Binder variants against an Oomycota GMP phosphodiesterase delta subunit domain-containing protein

The target is a GMP phosphodiesterase delta subunit domain-containing protein from Oomycota.

Target sequence: MPRESFTPDDVLELEAPTKSFLCPLSANVYSIDFLKFQIIDYESKRKIFQVGRDCPPRAAAKVDYSQPLDEESYRKIRYEFSEDVLRLPTIMTSLEFSVGGKEVHGFRMIERHYFREELVKSYDFAFGFCIPRSTNTWDAVYSVPALDEDLIQDMVANPYATVSDSFYFVGDELIMHNKAEYKYIVEDRAQSKRSYYDSDDEGDAKERKGAAGSAGAKEAKEAKDAKWSKEDEYDD

Starting minibinder: MKKEKRDVEIEVILPDHRLILEPVTSSGPLTKSDIETLEGLFRNIISWLKANGLITPEEEKELRKEFEKELKKKIKESEENQ

Modelled complex:
Amino acid sequence: MPRESFTPDDVLELEAPTKSFLCPLSANVYSIDFLKFQIIDYESKRKIFQVGRDCPPRAAAKVDYSQPLDEESYRKIRYEFSEDVLRLPTIMTSLEFSVGGKEVHGFRMIERHYFREELVKSYDFAFGFCIPRSTNTWDAVYSVPALDEDLIQDMVANPYATVSDSFYFVGDELIMHNKAEYKYIVEDRAQSKRSYYDSDDEGDAKERKGAAGSAGAKEAKEAKDAKWSKEDEYDD
Amino acid sequence: MKKEKRDVEIEVILPDHRLILEPVTSSGPLTKSDIETLEGLFRNIISWLKANGLITPEEEKELRKEFEKELKKKIKESEENQ
């Protein structure tokens, strides 16, 4: 059987990050371009990260400056976040994207997160229909697994051993594939908290009581979520 | 008296593009962790822009210089506002 194309069911069965991209850049026959991106602590609404640009650089820059990067660095993102991000119960992303001249039916993203090549969480988000030549915002609510502190410390100690594959589909057609690698920065908690002696202990994780109960992700794949300990989030 | 928490924000501007790093909340001098978070956020921005073809190498170099300059300024300001 040829592996010239991959469906949502195919990627949902993957047990590890792919070794290479599963589709070429030319698979994006809908000319979908990602323009702006935000990561938000869902409960506090605090922006963890935002980036964007309204348009690509000038045409000469597009031709010349994509050359210094190999193809895998293109479409591959490295993130560095505070280790505290791993303790949030819920994160929302907001992706602004533009669409080319074709109607898009069933625009869908499956994103799979791994640590040391073992699946941590799978997400399945549907945007749906896109009007030709439109610019859209896609808000996705991620239920973050309740990770054991031992696992969190392992992820912090092993930069870029936490990775994700994001697969974008129109119907059953894979049109885009992005990869990300994650580094978590050690939090200087003891020094920071003692220095302030804030009588308002708002930093207690107990108030985040995020029983990983984000409703926004549709939890189509949260069955794998049950493999992760939630006790690390609370003393339950 | 407890000091109020405040946001420390870095902004870098190119002729046709503006980057705003998300603030780090601090109630005193920026800690080592605060600085590492801001540096990581800057690298995240550059990595995302590069992965999506939204920045040139020349723009990246200019932004890095401006970021380093602004970070040093904010560190000094955080020490003086004590």

All effects on binding described here, like the structures behind them, come from a prediction model and not from experiments.

1. With T37K+N44Y, the model finds the binder far less likely to bind. In its first helix, Thr37 only grazes the target, while Asn44 rests against target Phe49, Tyr79 and Glu80 and hydrogen-bonds to the Glu80 backbone. The mutant has no reliable pose. Tyrosine may be too bulky here, but either swap could be responsible.

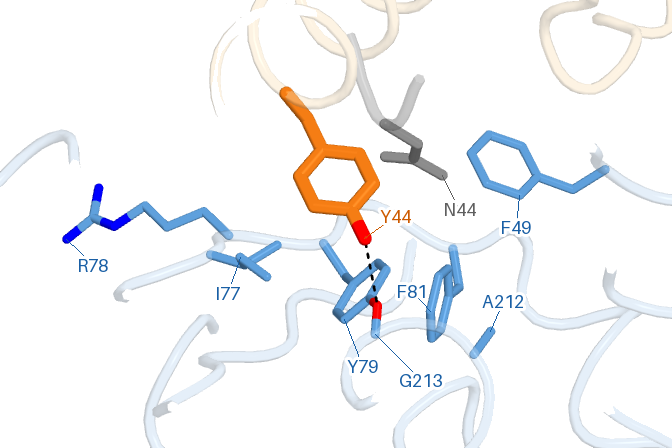
N44Y near target Phe49, Tyr79 and Phe81, with the old side chain gray, the new one orange and target residues blue. The close-ups each come from a single predicted structure, whose polar contacts are dashed; some don't hold up in repeat predictions, and the text doesn't count them.

2. K2R+G53N leaves the predicted chance of binding about the same. Binder loop position 2 makes no lasting contact as lysine or arginine. In another loop, Gly53 brushes target Pro56, Pro57 and Tyr74, whereas asparagine settles against Tyr74. The pose shifts with no net benefit, and the starting design remains the parent sequence.

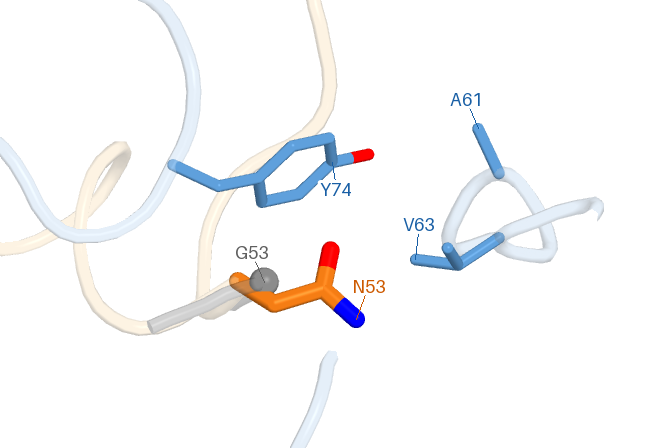
G53N beside target Ala61, Val63 and Tyr74.

3. The mutant D16E+I55R is much less likely to bind, by the model. Both swaps sit in binder loops, where Asp16 forms a salt bridge with target Arg53, and Ile55 lightly touches Arg53 and Pro57. A new positive charge near Arg53 could be unwelcome, but with paired swaps and no dependable pose, that is conjecture.

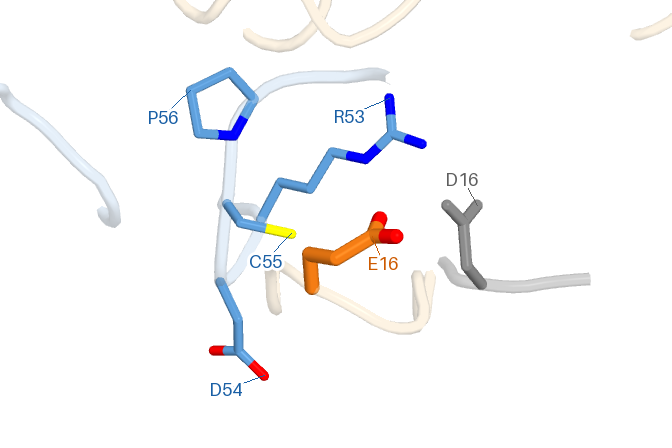
D16E, overlaid on the parent's pose, with target Arg53, Asp54, Cys55 and Pro56.

4. I45A+E59D makes binding more likely in the model and becomes the parent sequence. In the first helix, Ala45 keeps isoleucine's contacts with target Phe49 and Val51. In the second, the shorter Asp59 gives up a salt bridge to target Arg53 and just reaches Arg58. The pose moves, and binder Arg18 gains a backbone hydrogen bond with target Gly52. Alanine may let the binder seat better, though neither swap is tested alone.

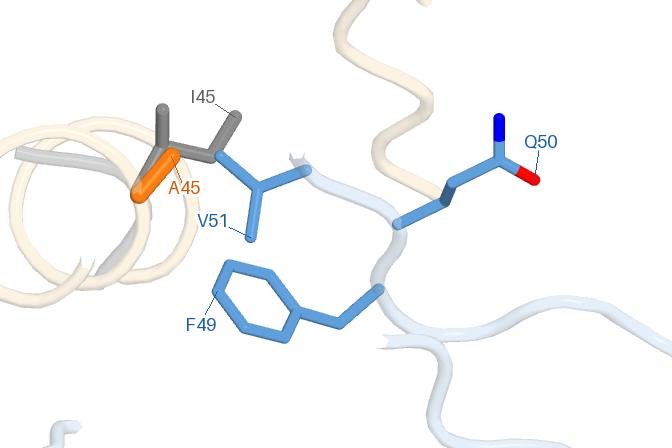
I45A with target Phe49, Gln50 and Val51.

5. G40A lowers the predicted likelihood of binding. Gly40, in the first helix, scarcely meets target Glu80, while alanine presses against it, and binder Leu21 loses contact with target Phe49. Alanine usually suits a helix, but here even a methyl group may hinder a close approach.

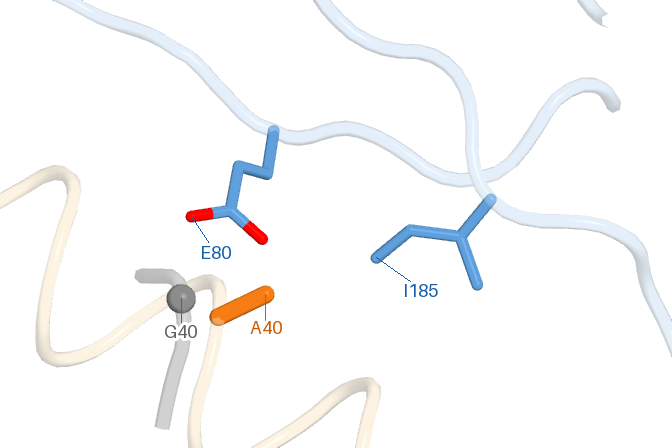
G40A near target Glu80 and Ile185.

6. For T31G+D59S, the model sees binding as about equally likely. Glycine removes the hydrogen bond from binder loop residue Thr31 to target Asp188, and serine drops Asp59's faint contact with target Arg58. The shifted pose adds a salt bridge from binder Arg18 to target Asp54, which may compensate. Neither swap is kept.

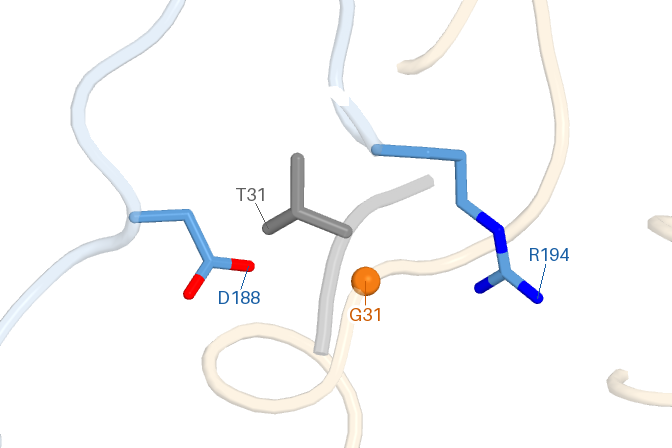
T31G with target Asp188 and Arg194.

7. R18L is predicted to be less likely to bind. Arg18, in the binder's second strand, pairs its backbone with target Gly52, whereas leucine only skims Gly52 and Arg53. The backbone bonds from binder Ile20 to target Gln50 and from binder Glu22 to target Ile48 also disappear. The side chain thus seems to influence whether the whole strand lines up with the target.

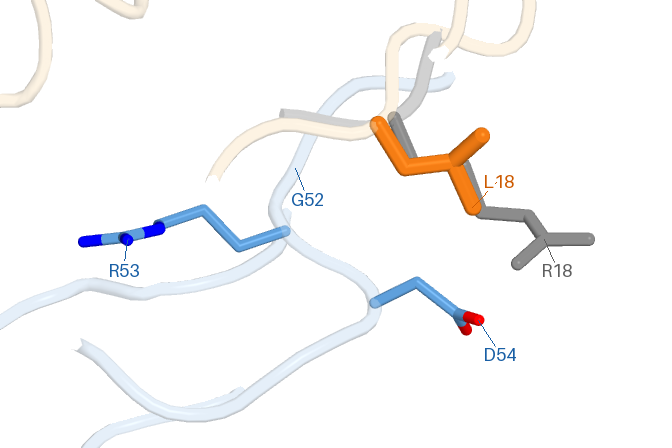
R18L by target Gly52, Arg53 and Asp54, with the parent overlaid on the new pose.

8. After S33G, modelled binding is less likely. Ser33, early in the first helix, hydrogen-bonds to target loop residues Glu187 and Asp188. Glycine retains only glancing contact there. Losing the hydroxyl and loosening the helix probably both matter, and a new bond from binder Thr37 to target Glu187 does not make up the difference.

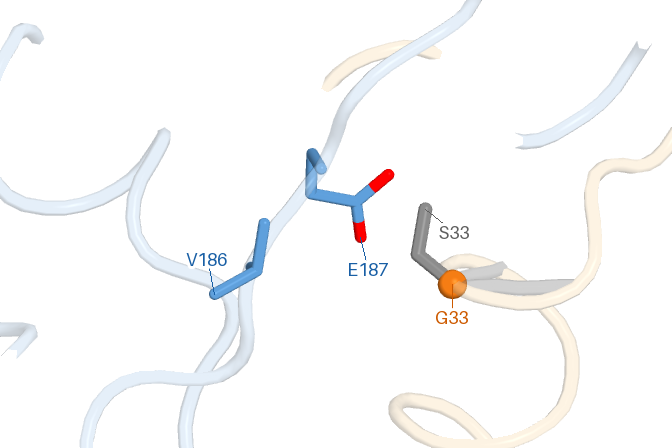
S33G near target Val186 and Glu187, with the parent overlaid on the new pose.

9. The model rates N44S more likely to bind, so it joins the parent sequence. Serine preserves this first-helix position's hydrogen bond to the target Glu80 backbone and its contacts with Phe49 and Tyr79, but no longer leans on Glu80. Further along, binder Ala51 gains a backbone bond with target Arg75. The smaller residue appears to do the same job with less crowding.

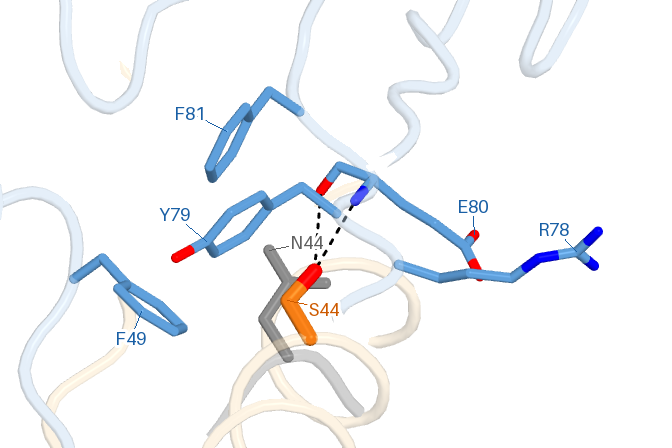
N44S among target Phe49, Tyr79, Glu80 and Phe81.

10. L41N makes binding less likely, by the model. Leu41, in the first helix, lies against target Phe49 and Phe81. Asparagine trades that packing for a hydrogen bond to the target Glu80 backbone, and binder Leu21 and Val24 lose contacts too. A polar amide is plausibly a poor neighbor for these aromatic rings.

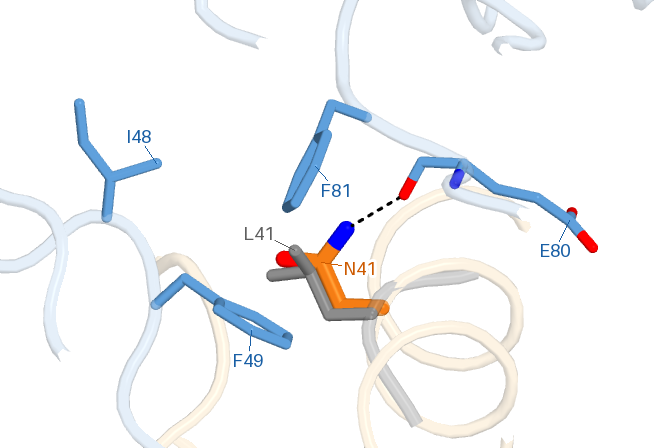
L41N with target Phe49, Glu80 and Phe81.

11. T37S hardly changes the predicted chance of binding and is not retained. Threonine and serine alike sit in the first helix at the fringe of target Ser82 and Ile185, so the missing methyl group apparently contributes little.

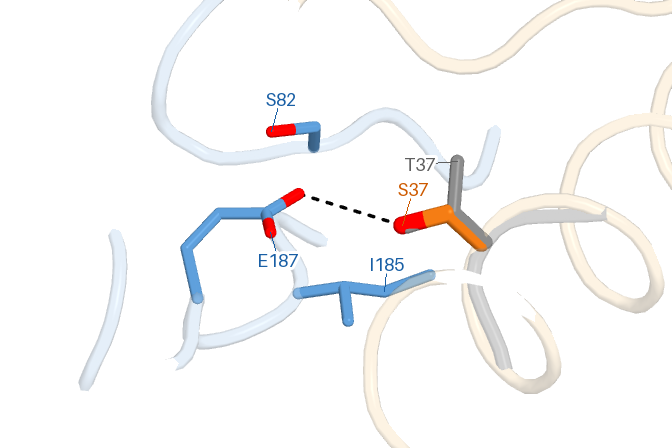
T37S by target Ser82, Ile185 and Glu187, with the parent overlaid on the new pose.

12. In the model, H17Y is about as likely to bind as the parent sequence, which stays in place. His17, on the second strand, brushes target Gly52 and Arg53, while tyrosine lies against Arg53. Aromatic rings often pair well with arginine, but this added contact brings no evident advantage.

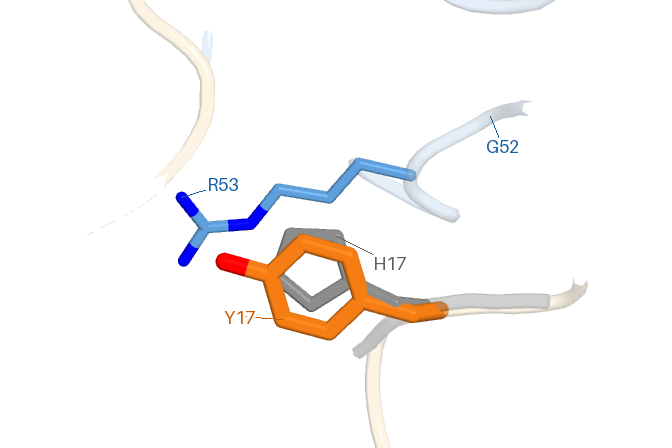
H17Y beside target Gly52 and Arg53, with the parent overlaid on the new pose.

13. L41G+S47T leaves modelled binding about equally likely and is not carried forward. In the first helix, glycine gives up leucine's packing against target Phe49 and Phe81. Thr47 keeps serine's hydrogen bond to the target Arg78 backbone and adds contact with Ile77. That gain might offset the loss, or position 41 might tolerate a gap better than a polar amide; this mutant cannot separate the two.

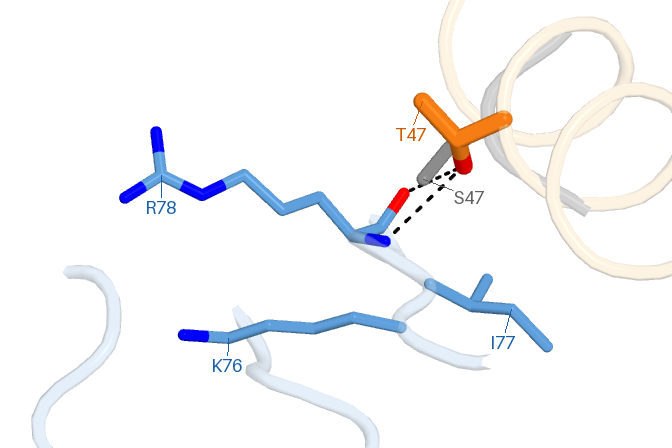
S47T with target Lys76, Ile77 and Arg78.

14. With S44Q, predicted binding becomes far less likely. Glutamine still hydrogen-bonds from the first helix to the target Glu80 backbone and, like asparagine, presses on Glu80. But the binder shifts, and its Asp16 and Arg18 lose their backbone bonds to target Asp54 and Gly52. The longer side chain seems to pry the strands apart, consistent with serine outperforming asparagine and with the poor showing of the mutant carrying Tyr44.

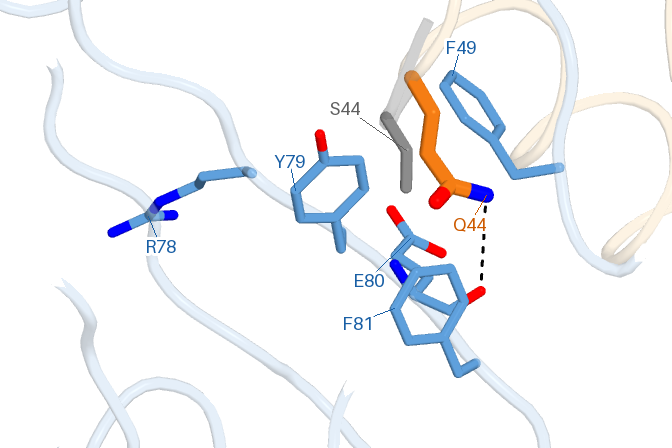
S44Q among target Phe49, Tyr79, Glu80 and Phe81.

15. E22G is more likely to bind, by the model, and is kept. Binder loop residue Glu22 touches target Arg46 and shares a backbone hydrogen bond with Ile48. Glycine retains that bond, while binder Asp7 gains a salt bridge and Thr25 a hydrogen bond to target Arg46. Removing the side chain may free Arg46 for these partners, outweighing packing lost by binder Leu21 and Val24.

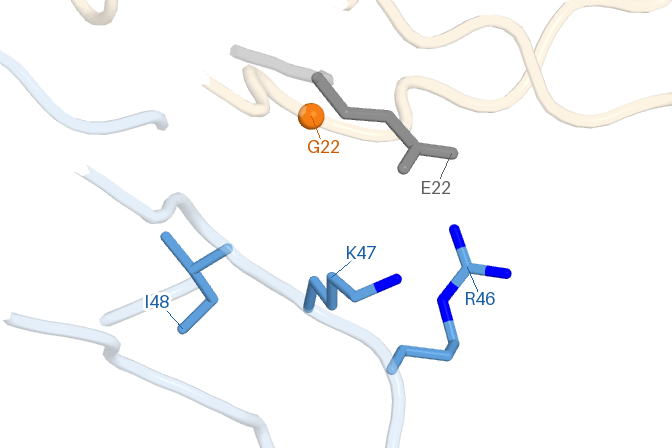
E22G near target Arg46, Lys47 and Ile48.

The best design overall carries E22G+N44S+I45A+E59D and is predicted to be far more likely to bind than the start, with a confidently modelled interface.

Final sequence: MKKEKRDVEIEVILPDHRLILGPVTSSGPLTKSDIETLEGLFRSAISWLKANGLITPEDEKELRKEFEKELKKKIKESEENQ

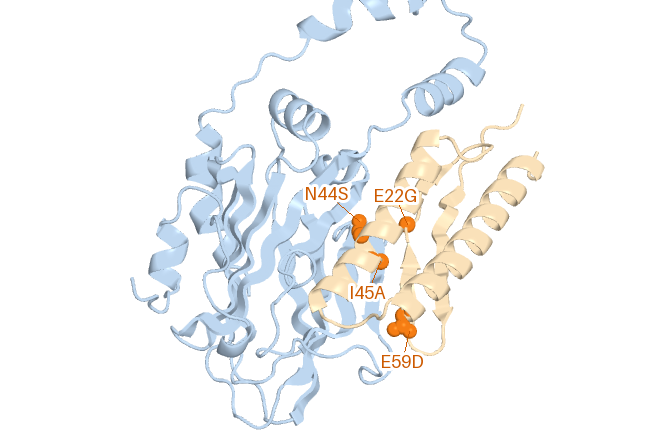
The final complex, with the target pale blue, the binder pale orange and side chains that differ from the start as orange spheres.

The predictions favor a binder that pairs its backbone along the target from Ile48 to Asp54, using binder Asp16, Arg18, Ile20 and Gly22. Arginine is preferred to leucine at 18, and glycine to glutamate at 22. Around this seam, acidic binder residues Asp7, Asp16 and Asp59 meet the target's Arg46, Arg53 and Arg58.

The binder's first helix supplies the other main surface, and does best with small residues facing the target: glycine at 40, serine at 44 and possibly alanine at 45. Binder Ser33 holds the target's Asp188 loop, and Leu41 covers target Phe49 and Phe81. Binder Trp48, never varied, lies against target Phe34 through Phe37 and Val51. The model disfavors added bulk at binder position 40 and especially 44, a polar amide at 41, and glycine at 33.